Interviewer: The target is a DUF2383 domain-containing protein from Colwellia, possibly just one domain of it: MRFHQIKEIYQHIKDVNREFETFCQQLLKKTKDERLRMFIHYLIDKQDGNNDYLDTLIKSESHKVTDSWVDEDIEHGLAKKFIEYKQQTILSIDEILAINIEIIETINDWLLLIVDLSTNQTVKEHILDLIERQSQQSHKLVHSAHRMDDM

The starting design is a 68-residue minibinder: MSLFSAILRFLRAVRRLFRLARGLRRVVRENGGLPSPEIRALAEALEAQEREVERTERAVERERRRRQ

Where do they meet?

Designer: The binder's first helix lies along a largely helical target surface that mixes hydrophobic residues, including I99, I103, W110 and L113, with the acids E102, E105, D109 and D116. Its second helix reaches the target near E84. The structures are modelled, so read every effect on binding as a prediction. Each mutant is compared with the parent, the best design so far.

Interviewer: What happens with I7E and F18M?

Designer: Predicted affinity is much lower. In the parent, I7 rests against target F82, and F18 against T106, D109 and W110. The mutant cannot be placed reliably. Burying an acid and losing an aromatic ring could both hurt.

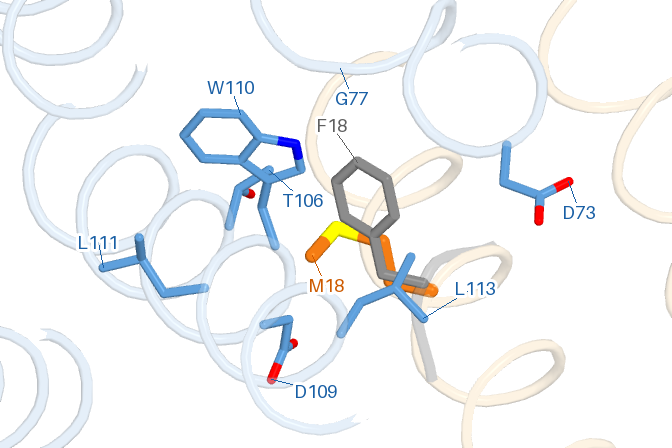
F18M on the parent's pose near target T106, D109 and W110, with the old side chain gray, the new one orange and target residues blue. Dashes in these pictures mark polar contacts in a single prediction; some don't hold up in repeat predictions, and the text doesn't count them.

Interviewer: And R22K with Q68E?

Designer: The modelled interaction gets much weaker. Binder R22 lies across target L112 and L113 and forms a salt bridge with D116, while the terminal Q68 only grazes K86. Lysine keeps the charge but may lack the reach, though there is no dependable mutant complex to show it.

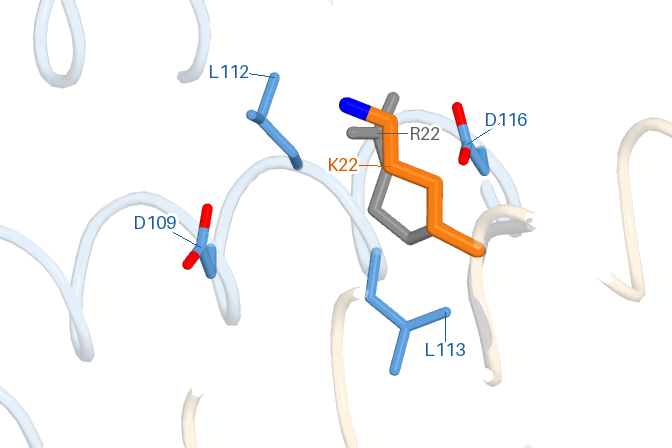
R22K overlaid on the parent's pose beside target L112, L113 and D116.

Interviewer: What about R40E, R64I and R67E, in the second helix?

Designer: Together they are expected to enhance affinity greatly. Position 64 trades a salt bridge with target E84 for hydrophobic contact with Y85. Where R67 skimmed the target loop, E67 meets Q87 and hydrogen-bonds to T89. Position 40 has no lasting contact either way. A closer fit to the loop may explain the gain, but no change is isolated. This becomes the parent.

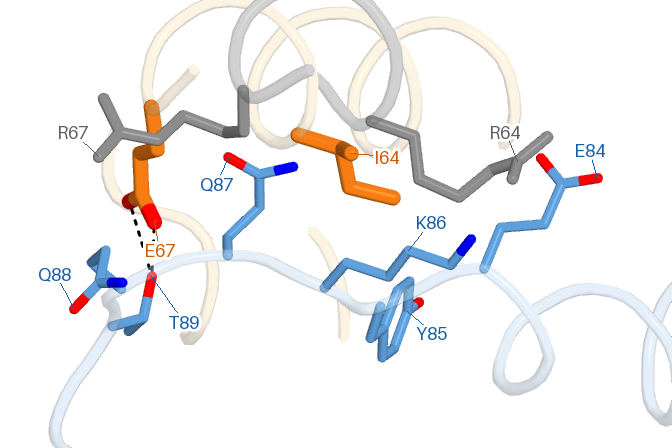
R64I and R67E beside target E84, Y85, Q87 and T89.

Interviewer: How do E57P and E67D fare?

Designer: Predicted affinity is essentially unchanged. Proline gives up the salt bridge to target K81, and the shorter aspartate loses the hydrogen bond to T89. Proline also tends to disturb helices, so neither contacts nor chemistry explain the tolerance. The parent stays.

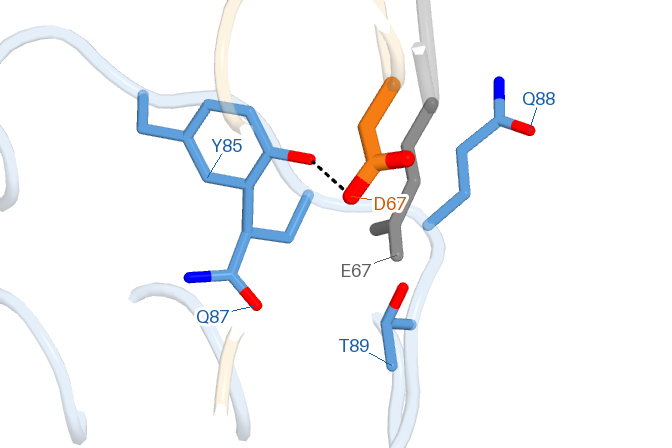
E67D near target Q87, Q88 and T89.

Interviewer: What do F4R, V14Y and F18Y do?

Designer: They are expected to reduce affinity sharply, and the binding arrangement becomes uncertain. In the parent, F4 covers target E95, A98 and I99, V14 meets L78 and T106, and F18 sits against W110. A charge at 4, bulk at 14 or a hydroxyl at 18 might each spoil that packing.

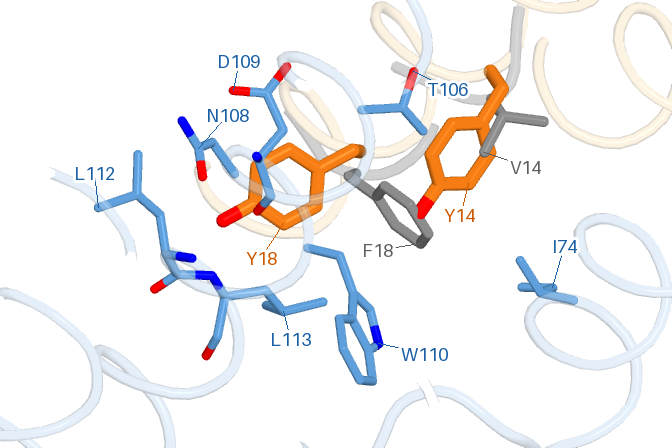
V14Y and F18Y on the parent's pose, with target I74, T106 and W110.

Interviewer: And R15I with E57V?

Designer: Predicted affinity is far lower. Binder R15 forms salt bridges with target E102 and D109, and binder E57 with K81. The mutant's position is unresolved, but neither replacement can pair with a charge, and both are branched near the backbone, which suits helices less well.

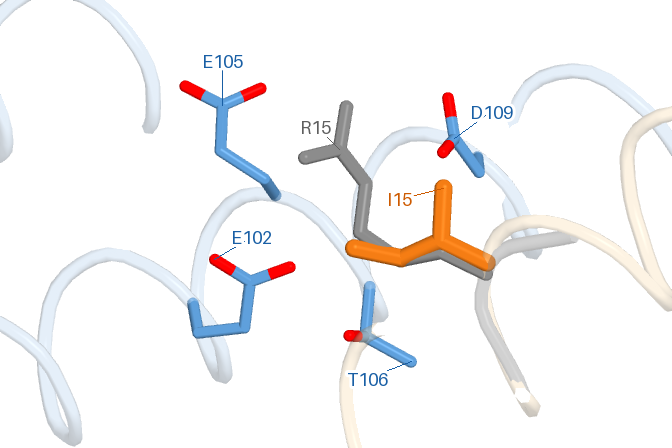
R15I superimposed on the parent's pose near target E102, E105 and D109.

Interviewer: What about R15W, R22N and E61W?

Designer: The modelled interaction gets far weaker, with no trustworthy placement. These changes remove the binder's partners for target E102 and D109 at 15, D116 at 22 and K81 at 61. Lost charge pairing is a plausible cause, as is tryptophan's bulk.

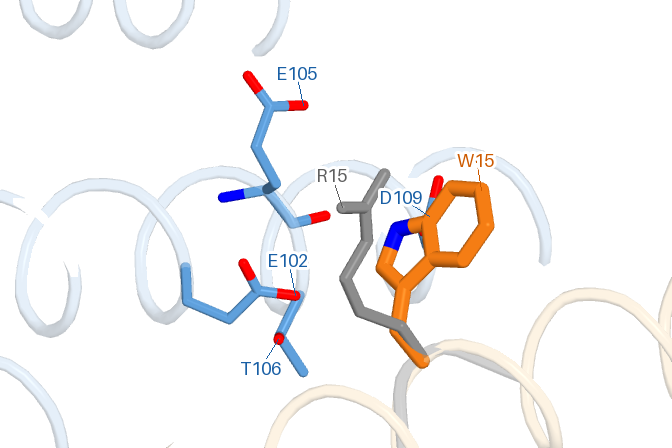
R15W on the parent's pose among target E102, E105, T106 and D109.

Interviewer: How about L3M, R22K and E57A?

Designer: Predicted affinity is lower. M3 gains contact with target Y85, but A57 loses the K81 salt bridge, and K22 touches D116 without bridging to it or reaching L112 and L113. Binder R25 and R29 pair with D116 instead, apparently without making up the difference.

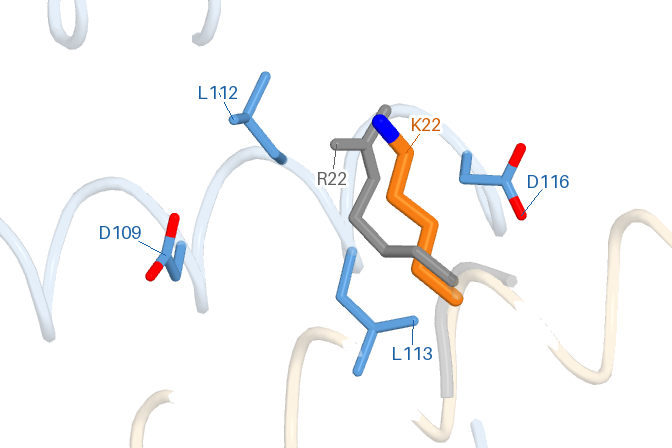
R22K beside target L112, L113 and D116.

Interviewer: What follows from F18R and E57W?

Designer: The pair is expected to reduce affinity greatly. Binder F18 nestles among target I74, T106, D109 and W110, where a charged group may be hard to bury, and W57 cannot form a salt bridge with K81. No reliable mutant complex shows which matters more.

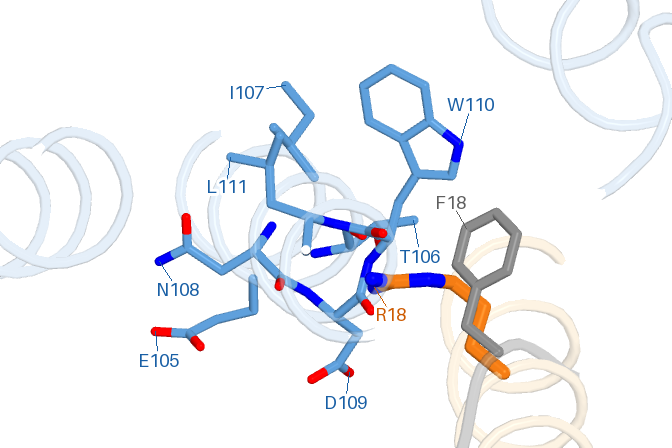
F18R overlaid on the parent's pose near target T106, D109 and W110.

Interviewer: And R12N with R22E?

Designer: The modelled interaction gets much weaker, leaving the binder's placement unclear. In the parent, R12 pairs with target E102 and R22 with D116. Asparagine removes one positive charge, while glutamate reverses the other and probably repels D116.

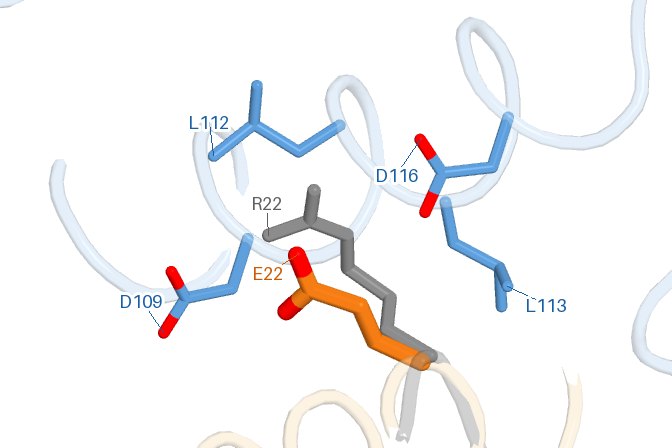
R22E on the parent's pose beside target D109, L113 and D116.

Interviewer: What happens with L11F, R25Y and V60R?

Designer: Predicted affinity is much lower. Binder L11 fits against target E102 and I103, R25 against L117, and V60 against K81. Phenylalanine may crowd its site and R60 may repel K81, though the mutant's geometry is too uncertain to tell.

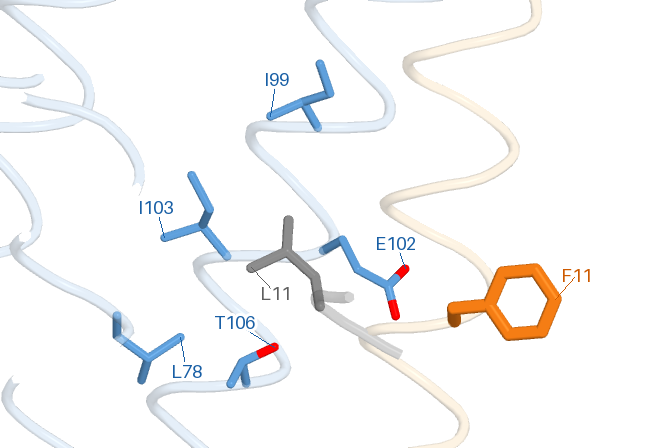
L11F superimposed on the parent's pose near target L78, E102 and I103.

Interviewer: What about F4L and L8Y?

Designer: They are expected to reduce affinity steeply, and no convincing complex emerges. Binder F4 and L8 share the target patch at A98 and I99. Shrinking one while enlarging the other may misfit it, suggesting that shape matters alongside hydrophobicity.

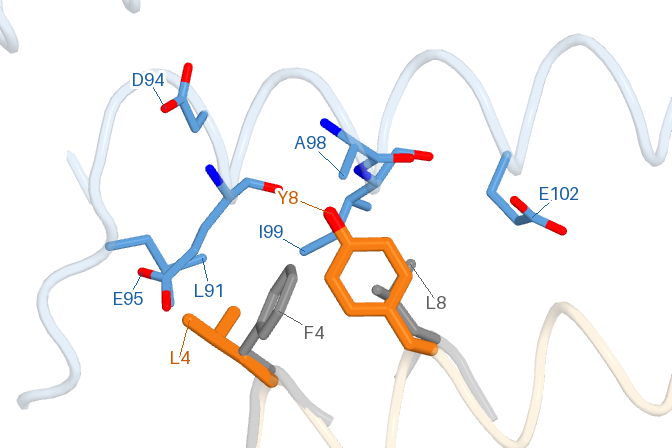
F4L and L8Y on the parent's pose, with target E95, A98, I99 and E102.

Interviewer: How do L17Y and R25H fare?

Designer: The modelled interaction gets stronger. Y17 keeps leucine's contact with target I74. H25 retains L117 and adds contact with D116, including a hydrogen bond to its backbone. The compact histidine may fit better there, though tyrosine could contribute too. Both changes carry forward.

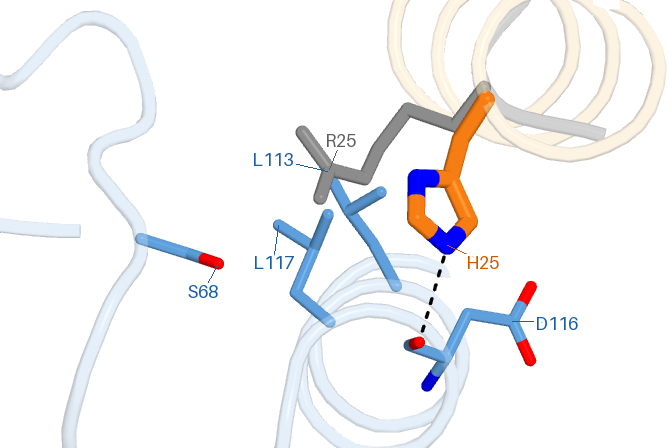
R25H beside target L113, D116 and L117.

Interviewer: And F4Y with F10Y?

Designer: Predicted affinity is far lower. In the parent, F4 lies over target E95, A98 and I99, and F10 over L78 and K81. Each ring gains only a hydroxyl, yet the binder has no settled position. Those polar groups may lack room or hydrogen-bond partners.

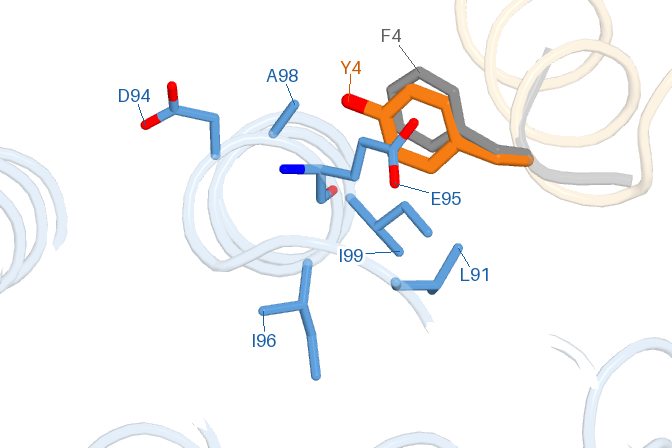
F4Y overlaid on the parent's pose near target E95, A98 and I99.

Interviewer: What do F4Y, H25F and E47A do?

Designer: The modelled interaction gets far weaker, without a dependable structure. Phenylalanine's side chain cannot hydrogen-bond to the target D116 backbone as histidine can, while binder E47 has no stable contact to lose. F4Y falls under suspicion again, but neither mutant tests it alone.

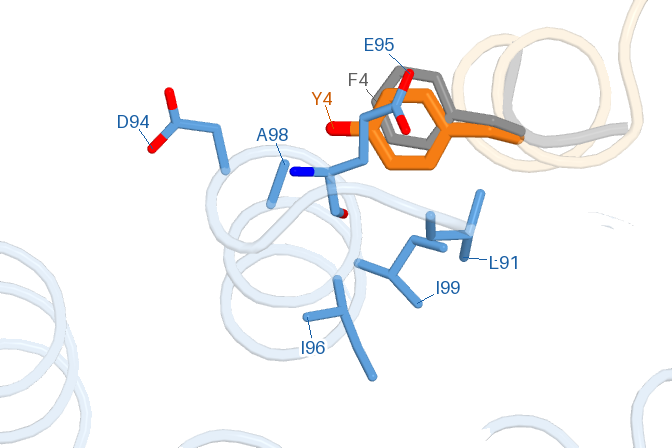
F4Y on the parent's pose, with target L91, E95, A98 and I99.

Interviewer: How about F18A and E57W?

Designer: These are expected to reduce affinity greatly. A18 keeps target D109 but loses I74 and W110, and W57 merely brushes K81. The binder shifts, and its H25 loses the backbone hydrogen bond to D116. The missing ring may help hold the helix in register.

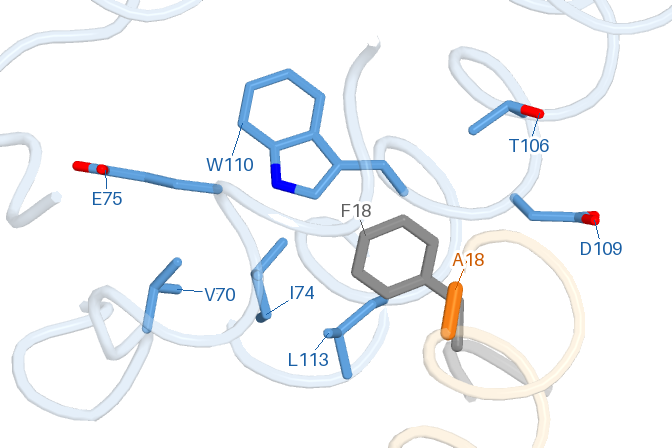
F18A near target I74, D109 and W110.

Interviewer: And F18I, R22Y and E61D?

Designer: Predicted affinity is much lower. I18 touches the same target residues as F18, but Y22 loses L112 and the D116 salt bridge, and the shorter D61 no longer reaches K81. Binder E50 also approaches target D73, another acid. Poorer electrostatics may be responsible, although isoleucine could also fill the site less well.

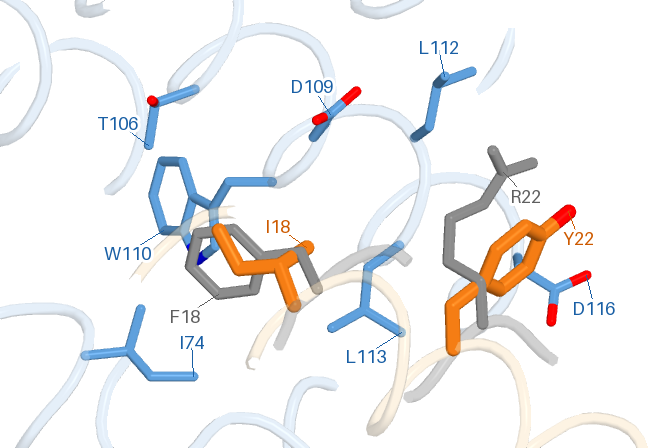
F18I and R22Y beside target I74, W110, L113 and D116.

Interviewer: What happens with E54K and E57S?

Designer: Predicted affinity is higher. S57 replaces the salt bridge to target K81 with a hydrogen bond, and position 54, previously without steady contact, just reaches D71. Binder V14 gains target L78, while Y17 gains V70 and a hydrogen bond to the D71 backbone. The benefit may therefore be partly indirect, through better seating of the first helix. This mutant becomes the parent.

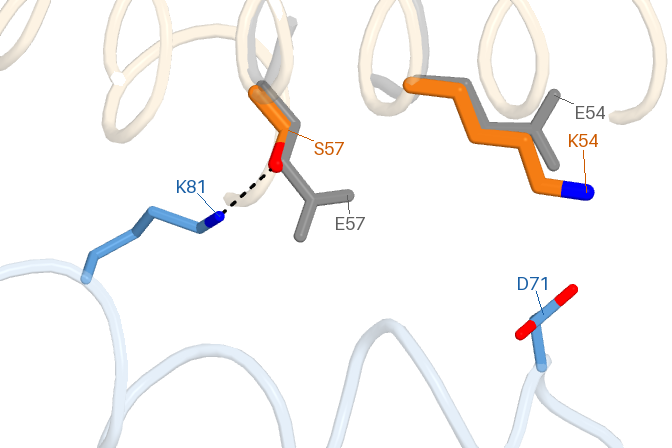
E54K and E57S with target D71 and K81.

Interviewer: What about F10Q and L11A?

Designer: The modelled interaction gets much weaker. Q10 keeps little of the ring's contact with target K81, and A11 meets L78 instead of E102 and I103. Binder I7, R12 and V14 lose contacts too, suggesting that the larger side chains support their neighbours' packing.

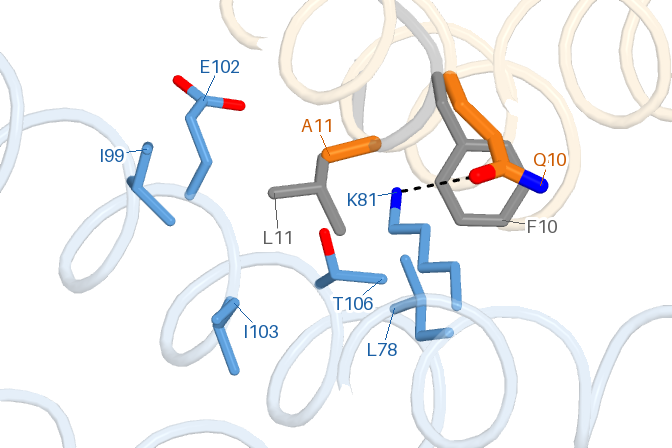
F10Q and L11A near target L78, K81, E102 and I103.

Interviewer: Which design comes out best?

Designer: The one carrying L17Y, R25H, R40E, E54K, E57S, R64I and R67E. Its predicted affinity is far higher than the starting design's, and its interface is modelled with confidence.

Its sequence is: MSLFSAILRFLRAVRRYFRLARGLHRVVRENGGLPSPEIEALAEALEAQEREVKRTSRAVEREIRREQ

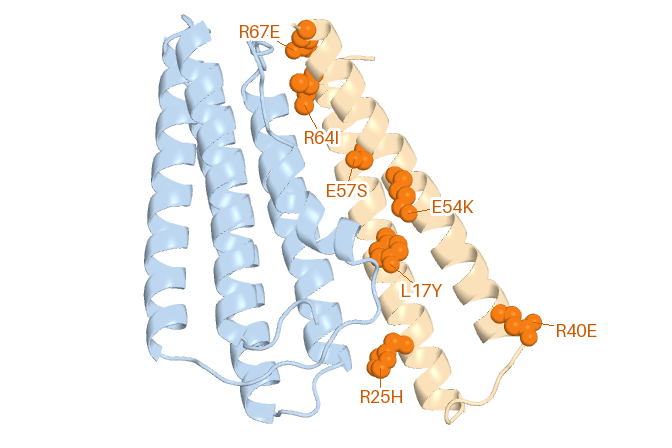
The final complex, with the target pale blue, the binder pale orange and side chains that differ from the start as orange spheres.

Interviewer: So what does this target want from a binder?

Designer: The predictions favor a closely fitted hydrophobic face on the first helix: F4, I7 and L8 around target I99, F10 against K81, L11 at I103, V14 at L78 and F18 at W110. Alongside it, they favor arginines at 12, 15, 19 and 22, facing the target's acids from E102 to D116. Binder Y17 and H25 add rings that both pack and hydrogen-bond to the target backbone.

The second helix appears more adaptable. Binder S57, V60 and E61 offer target K81 a hydrogen bond, a nonpolar surface and an opposite charge, so a salt bridge from 57 seems dispensable. I64 and E67 belong to the largest predicted gain, although their loop contacts do not feature in the final interface.

The predictions argue against resizing the hydrophobic anchors, adding polar groups to them, or replacing the arginines at 12, 15 and 22, even with lysine at 22. Because every mutant combines changes, these preferences are firmer as a pattern than at any single position.